# Nanobody mutations against a Woesebacteria four-helix bundle

The target was a four-helix bundle protein, or possibly one domain of it, from Candidatus Woesebacteria bacterium RBG_13_36_22. The site covered its N-terminus and two mainly helical stretches, where charged side chains surround hydrophobic ones.

Target sequence: MIDCFDEVFDEVNKQLELITVTSEGLAESKERAANFLVVEAVLIEYLRQIDGELAKRSSLKDATFANKINRVAGKNITERKINIATDEEYASIRESFEELDALREWVKGHIKIFENAHIMYRGFSREDR

Starting nanobody (VHH): QVQLQESGGGLVQAGGSLRLSCAASGYLSSDYFTGWYRQAPGKEREFVAAITWSGIAAYADSVKGRFTISRDNAKNTVYLQMNSLKPEDTAVYYCAAEDIRYIFLSYWGQGTQVTVSS

In silico complex, binder last:
């Protein structure tokens, strides 16, 4: 569930700091390569949960729009589409969807970062051969 | 702080009906929506239905037309009326209340078993 964000955020930031710190040999480089891959796997599972929440909030947003569009002020559909943006219930659901979408992008960006970090440290773990 | 208690699960014949209840203890403001999820053995948890404080409902495609979510704000209770039940509806059904404005705040019940026999 997405309510574990603080734990995910803390682990991501901890591991990010290690990307640029010089490792002390092959064993440490191998350990970091493995840990970065584990972080990537955790983020992929978190992304799956975020996608589930996005689908639900999209459905609620659409249901709220359909329910309210003919009850907000406006003489035609175009004017009512502008005015529904300030309806408190619709705006709150839309904003929560947008917040989840931003979180989704943050997670996707870090998946890419940790995939690249894994590859880099896998290479480092072979340099002393 | 807020606790959710599901009830109304059980064994029912295919084509039958059940009504699930989700009673909230503690304060649950109008900034929450409440919903139902289900998890069948060996499958991932899936969304079933949700309802806002004002009564606006959304449904998963798989249950639309068969299930109806409703609420009684005076009793702090949300209901799921399940009609035309199929064996594929067999699952543990979970109630959840989620804060609209703070996406990381949610409360979950312990679940209730629904078994639909042929």
């Amino acid at each position: 569930m997405i309510d574990c964000f603080d734990e995910v955020f803390d682990e991501v930031n901890k591991q990010l700091e290690l990307i640029t710190v010089t490792s002390e040999g092959l064993a440490e480089s191998k350990e970091r390569a493995a840990n970065f891959l584990v972080v990537e796997a955790v983020l992929i599972e978190y992304l799956r949960q975020i996608d589930g929440e996005l689908a639900k909030r999209s459905s609620l947003k659409d249901a709220t729009f359909a329910n309210k569009i003919n009850r907000v002020a406006g003489k035609n559909i175009t004017e009512r589409k502008i005015n529904i943006a300030t309806d408190e219930e619709y705006a709150s659901i839309r904003e929560s969807f947008e917040e989840l979408d931003a979180l989704r992008e943050w997670v996707k960006g870090h998946i890419k970062i940790f995939e690249n970090a894994h590859i880099m440290y896998r290479g480092f773990s072979r340099e002393d051969r | 702080q807020v606790q959710l208690q599901e009830s109304g699960g059980g064994l029912v014949q295919a084509g039958g009906s059940l009504r699930l209840s989700c009673a909230a203890s503690g304060y649950l403001s109008s900034d929450y929506f409440t919903g139902w999820y289900r998890q069948a053995p060996g499958k991932e948890r899936e969304f079933v239905a949700a309802i806002t404080w004002s009564g606006i409902a959304a449904y998963a495609d798989s249950v639309k037309g068969r299930f109806t979510i409703s609420r009684d704000n005076a009793k702090n209770t949300v209901y799921l009326q399940m009609n035309s039940l199929k064996p594929e509806d067999t699952a543990v059904y979970y109630c959840a209340a989620e804060d609209i404005r703070y996406i990381f705040l949610s409360y979950w019940g312990q679940g209730t078993q629904v078994t639909v026999s042929s």

Residues are numbered sequentially along each chain, without an antibody numbering scheme. Every structure and outcome here was computed, and none was measured in a lab.

## 1. Ala58Val/Asp99His

In the binder's CDR2, Ala58 lay against target Ser59 and Leu60, while Asp99 in CDR3 only grazed target Arg57. The two mutations were expected to raise affinity, and this candidate became the current lead.

Val58 kept the same neighbours, His99 made a backbone hydrogen bond to target Arg57, and binder Arg101 gained a salt bridge to target Glu95. Fuller packing or a repositioned CDR3 could explain the gain.

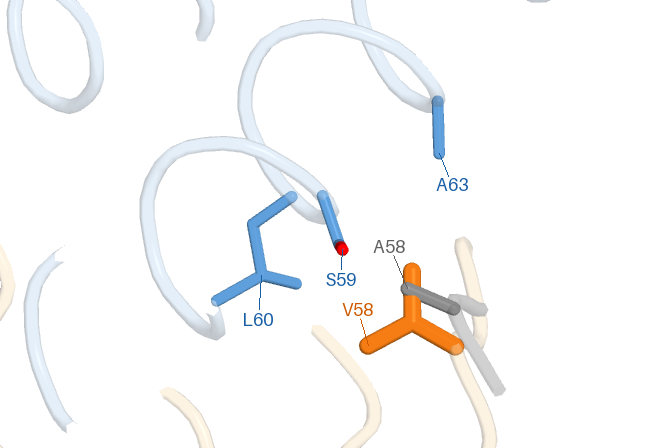
Ala58Val beside target Ser59, Leu60 and Ala63, with the old side chain gray, the new one orange and target residues blue. Only one of the repeated predictions is pictured each time, with dashes for its possible hydrogen bonds; only those that persist from model to model count as bonds in the text.

## 2. Val58Ala/Ile103Pro

Binder Val58 touched target Ser59 and Leu60, and Ile103 rested on target Arg57, Ser96, Glu99 and Leu100. With both mutations, the binder was predicted to hold the target about as firmly, so the lead stayed.

Pro103 retained target Ser96 and Leu100, and Ala58 kept valine's partners. Either both changes were mild or their effects cancelled.

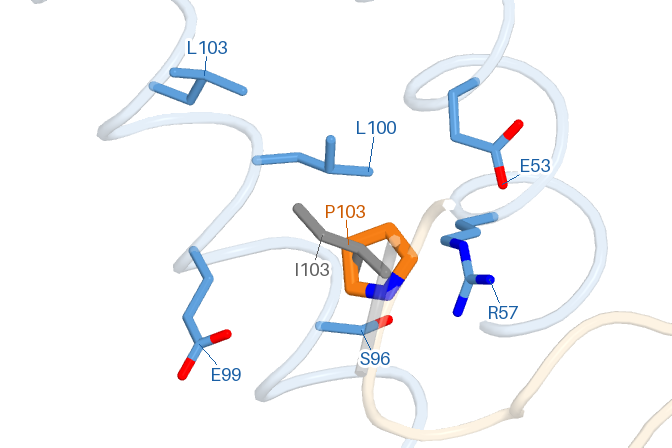
Ile103Pro near target Arg57, Ser96, Glu99 and Leu100.

## 3. Phe33Trp/Ile56Leu

Phe33 in the binder's CDR1 sat against target Lys56, Arg57 and Leu60, and Ile56 in CDR2 covered target Ala63, Thr64 and Asn67. The sequence containing these mutations was predicted to bind far more loosely.

No reliable complex emerged. Tryptophan may have been too bulky, or leucine's different branching may have fitted the helix poorly.

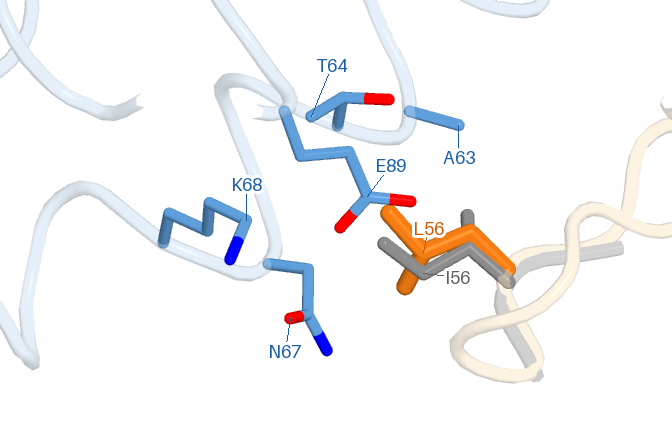
Ile56Leu near target Ala63, Thr64 and Asn67.

## 4. Val58Glu/Ile103Gly

Binder Val58 and Ile103 leaned on patches that included target Leu60 and Leu100, respectively. These mutations were expected to lower affinity sharply.

The binder could not be placed with confidence. Glutamate would put a charge beside a leucine, and glycine would remove a packing side chain while loosening the loop.

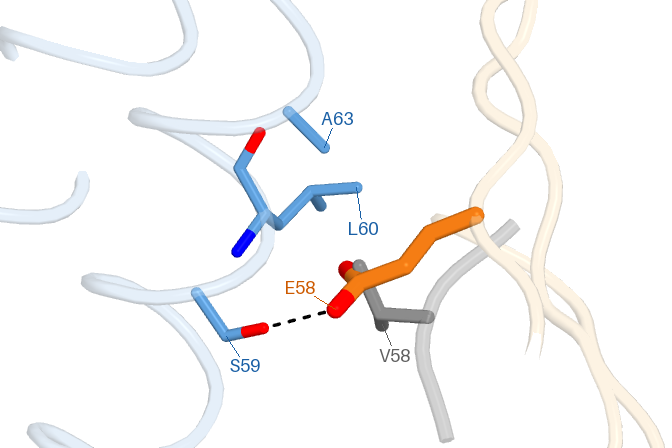
Val58Glu beside target Ser59, Leu60 and Ala63.

## 5. Ile56Trp/Phe104Ile

Binder Ile56 lay along target Ala63, Thr64 and Asn67, and Phe104 met target Ile2, Phe5 and Leu103. With this pair, the modelled binder held the target much less firmly.

Its position was uncertain. An indole may have crowded the helix, or isoleucine may have failed to replace the aromatic ring's packing.

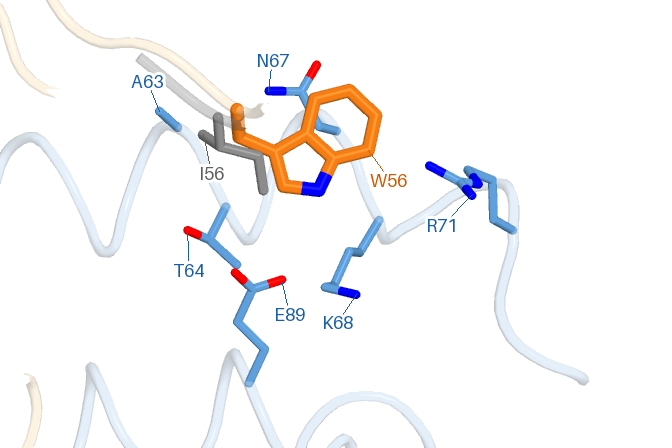
Ile56Trp near target Ala63, Thr64, Asn67 and Lys68.

## 6. Phe33Thr/Ile100Lys

Binder Phe33 contacted target Lys56, Arg57 and Leu60. Binder Ile100 packed against target Ser92 and Ile93, with backbone hydrogen bonds to Arg57 and Ser96. The mutated sequence was predicted to bind much more loosely.

No dependable binding mode was found. Both changes reduced hydrophobic surface, and lysine may also have been repelled by target Arg57.

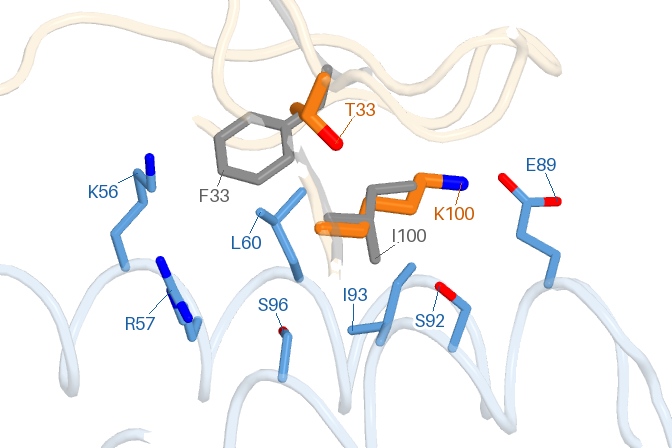
Phe33Thr and Ile100Lys among target Lys56, Arg57, Leu60, Ser92 and Ile93.

## 7. Ser54Tyr/Arg101Asp

Binder Ser54 hydrogen-bonded to target Glu89, while Arg101 touched target Ser92 and paired with Glu95. The mutations were expected to reduce affinity greatly.

The complex was left unresolved. Aspartate would turn attraction to target Glu95 into repulsion, and tyrosine may have been too long to reproduce serine's bond.

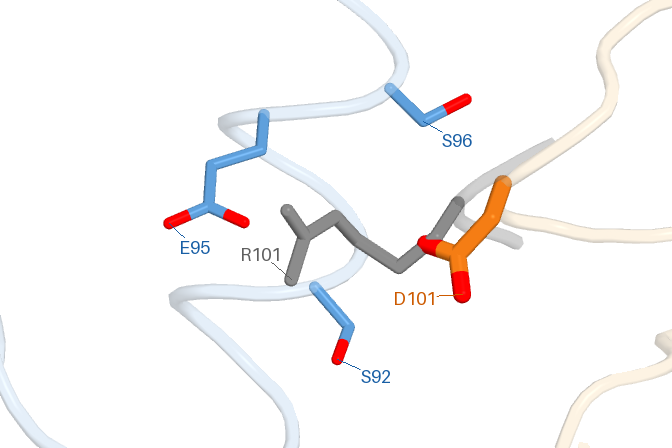
Arg101Asp near target Ser92, Glu95 and Ser96.

## 8. Phe33Tyr/Val58Ala

Binder Phe33 spanned target Lys56, Arg57 and Leu60, and Val58 adjoined target Ser59 and Leu60. With these mutations, the binder was predicted to hold the target less firmly.

Tyr33 kept only target Leu60, and binder Glu98 lost its salt bridge to target Arg57. Ala58 retained its contacts, so the added hydroxyl was the likelier cause, though it was not tested alone.

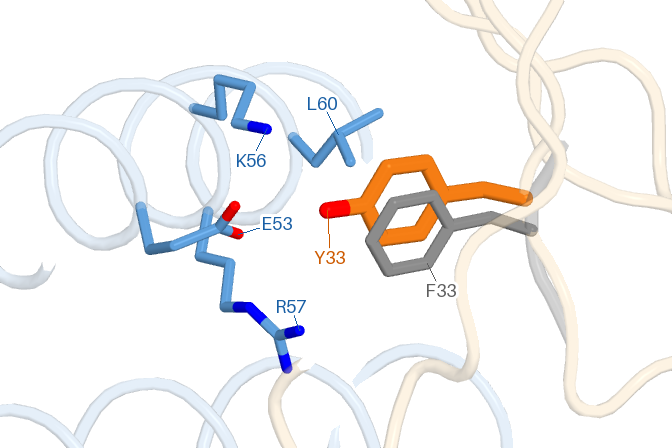
Phe33Tyr beside target Glu53, Lys56, Arg57 and Leu60.

## 9. Ile56Val/Arg101Lys

Binder Ile56 covered target Ala63, Thr64 and Asn67, and Arg101 formed a salt bridge with target Glu95. The sequence containing both mutations bound with roughly unchanged tightness in the prediction and did not replace the lead.

Val56 preserved isoleucine's contacts, probably helped by its similar branching. Lys101 only brushed target Glu95, Ser96 and Glu99, suggesting that the salt bridge was dispensable while the positive charge remained.

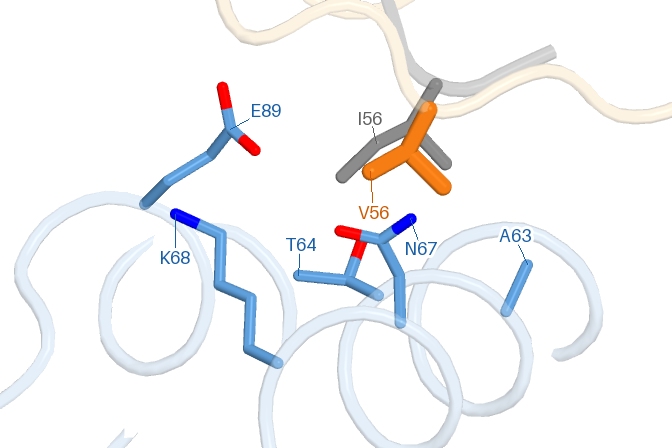
Ile56Val near target Ala63, Thr64 and Asn67.

## 10. Ile56Asn/Val58Arg

Binder Ile56 and Val58 together followed the target helix from Ser59 to Asn67. Mutating them was expected to lower affinity steeply.

No trustworthy pose resulted. Polar and charged groups probably made poor substitutes for compact hydrocarbon against target Leu60 and Ala63.

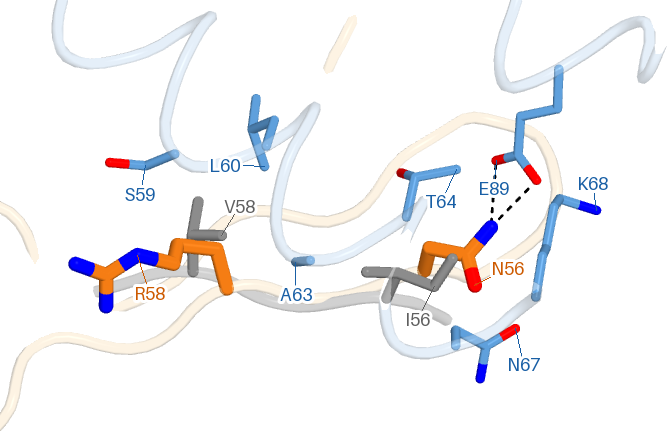
Ile56Asn and Val58Arg along target Ser59, Leu60, Ala63, Thr64 and Asn67.

## 11. Ser54Arg/Phe104Leu

Binder Ser54 bonded to target Glu89, and Phe104 nestled against target Ile2, Phe5 and Leu103. With these mutations, the computed hold on the target was far weaker.

Arg54 formed a salt bridge with target Glu89 but also approached the positive Lys68. Leu104 lost target Leu103, and binder Ile103 slipped off target Ser96 and Glu99. Repulsion and thinner packing may have outweighed the new ion pair.

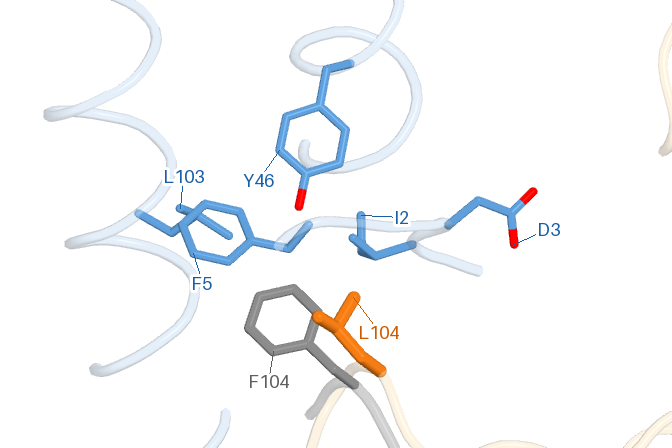
Phe104Leu near target Ile2, Phe5, Tyr46 and Leu103.

## 12. Ile100Trp

Binder Ile100 touched target Ser92 and Ile93, and its backbone bonded to target Arg57 and Ser96. The sequence containing Ile100Trp was predicted to bind more loosely.

Tryptophan kept the packing and extended it to target Leu60 and Ser96, but the backbone hydrogen bonds disappeared. The large ring probably displaced the loop, costing more than its added surface returned.

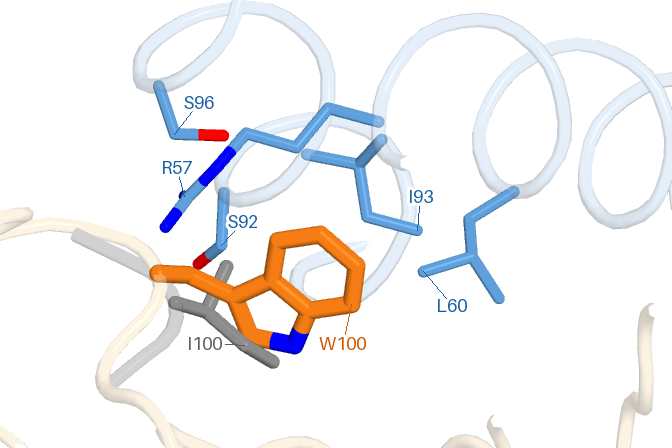
Ile100Trp among target Arg57, Leu60, Ser92, Ile93 and Ser96.

## 13. Thr52Arg

Thr52 in the binder's CDR2 hydrogen-bonded to target Glu89. Thr52Arg was expected to lower affinity severely.

No convincing complex was obtained. Although its charge complemented the glutamate, arginine was probably too long for a space that suited a short hydroxyl side chain.

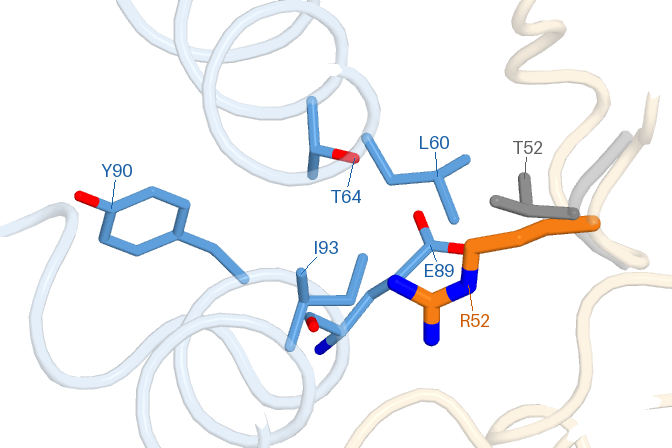
Thr52Arg, laid onto the lead's pose, near target Leu60, Thr64, Glu89 and Ile93.

## 14. Arg101Trp/Ile103Glu

Binder Arg101 paired with target Glu95, and Ile103 lay against target Arg57, Ser96, Glu99 and Leu100. With this pair, the binder was predicted to hold the target far less firmly.

Its placement was unreliable. Removing a positive charge and adding a negative one probably clashed with this acidic stretch of the target.

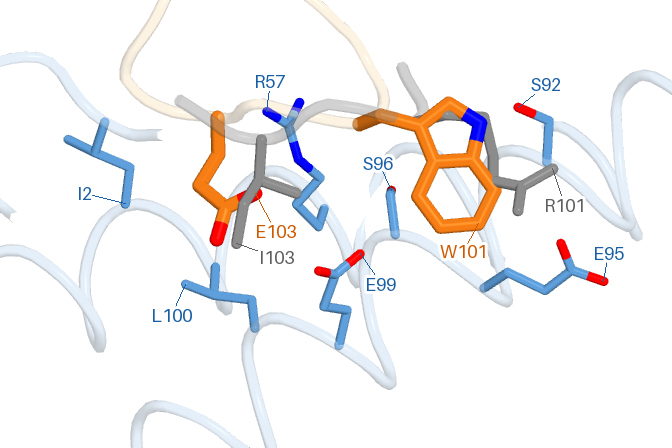
Arg101Trp and Ile103Glu near target Glu95, Ser96, Glu99 and Leu100.

## 15. Ile103Pro/Ser106Gly

Binder Ile103 contacted target Arg57, Ser96, Glu99 and Leu100, whereas Ser106 had no lasting partner. The sequence containing these mutations was predicted to bind more tightly and became the current lead.

Pro103 kept all those contacts except target Glu99, and Gly106 stayed clear of the target. Binder Phe104 shifted from target Leu103 toward Ile50. Proline may have stiffened CDR3 while glycine eased its backbone. Proline had brought no gain alongside Val58Ala in candidate 2, so it cannot take sole credit.

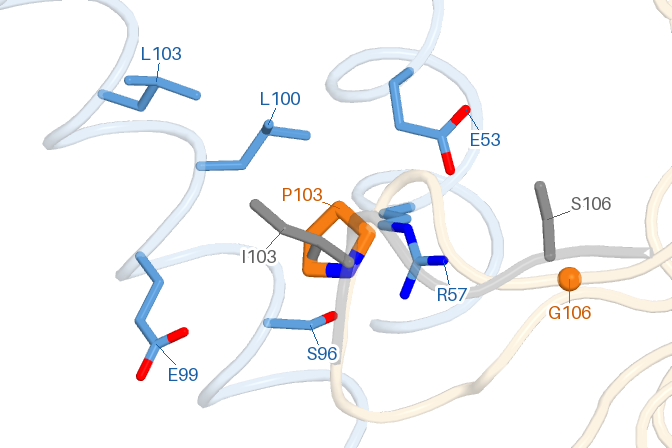
Ile103Pro and Ser106Gly, with target Arg57, Ser96, Glu99 and Leu100.

## 16. Val58Ala/Tyr102Arg

Binder Val58 rested on target Ser59 and Leu60, and Tyr102 skimmed target Arg57. These mutations were expected to lower affinity.

Ala58 kept its neighbours, but Arg102 found no stable partner. Binder Arg101 lost a salt bridge to target Glu99, and Pro103 left target Ser96. Tyrosine may have supported the loop's shape, though the smaller residue at 58 could also have contributed.

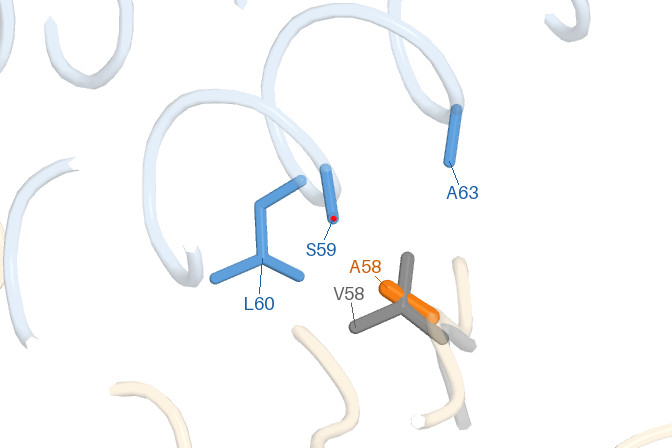
Val58Ala beside target Ser59, Leu60 and Ala63.

## 17. Phe104Tyr

In the current lead, binder Phe104 lay against target Ile50, Glu53 and Leu100. With Phe104Tyr, the binder was predicted to hold the target more firmly, and the mutation was kept.

Tyr104 packed against target Ile2 instead, and binder Glu98 gained a hydrogen bond to the backbone of target Met1. The hydroxyl may have favored a ring position that drew in the N-terminus, although the contacts do not fully explain the gain.

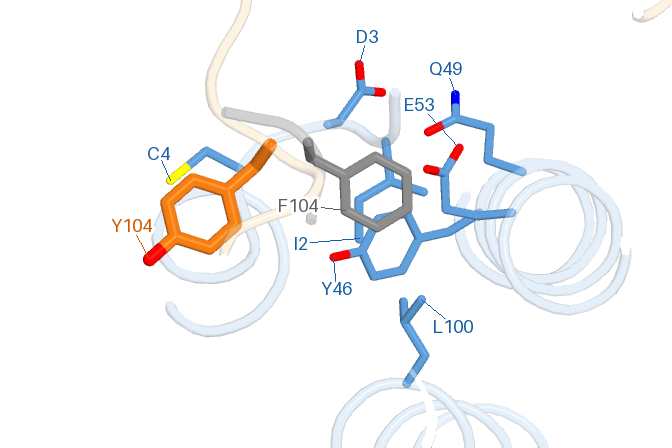
Phe104Tyr near target Ile2, Tyr46, Glu53 and Leu100.

## What the target wants from a binder

Candidate 17 was the best overall, carrying Ala58Val, Asp99His, Ile103Pro, Phe104Tyr and Ser106Gly. Its interface was modelled confidently, and its predicted binding was far better than the start's.

Final sequence: QVQLQESGGGLVQAGGSLRLSCAASGYLSSDYFTGWYRQAPGKEREFVAAITWSGIAVYADSVKGRFTISRDNAKNTVYLQMNSLKPEDTAVYYCAAEHIRYPYLGYWGQGTQVTVSS

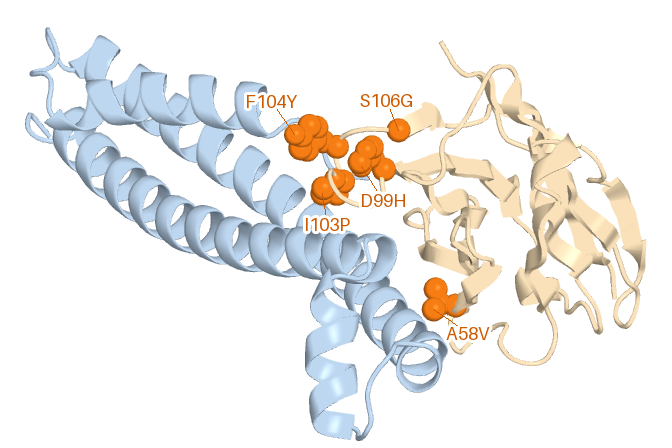
The final complex, with the target pale blue, the binder pale orange and side chains that differ from the start as orange spheres.

Along the target helix from Lys56 to Lys68, the predictions favored phenylalanine at binder position 33 and compact, branched hydrophobic residues at 56 (isoleucine or valine) and 58 (valine). Target Glu89 suited the short hydroxyls of binder Thr52 and Ser54. Binder Tyr37, Phe47 and Glu98 also engaged target Lys56, and binder Glu44 paired with target Arg48, but these positions were never varied.

In CDR3, the predictions favored His99 and Ile100 bonding through their backbones to target Arg57, and a positive residue at 101 facing target Glu95 and Glu99. They also favored Pro103 against target Ile2 and Leu100, accompanied by Gly106, and an aromatic ring at 104, preferably tyrosine, by the target's N-terminus.

The clearest things to avoid were arginine at binder position 52 and tryptophan at 100, each tested alone. Paired mutations also argued against replacing Phe33, enlarging 54, putting bulky or polar residues at 56, adding charge at 58, or placing acids at 101 or 103. Extra contacts or a new salt bridge did not reliably improve predicted binding when the surrounding fit suffered.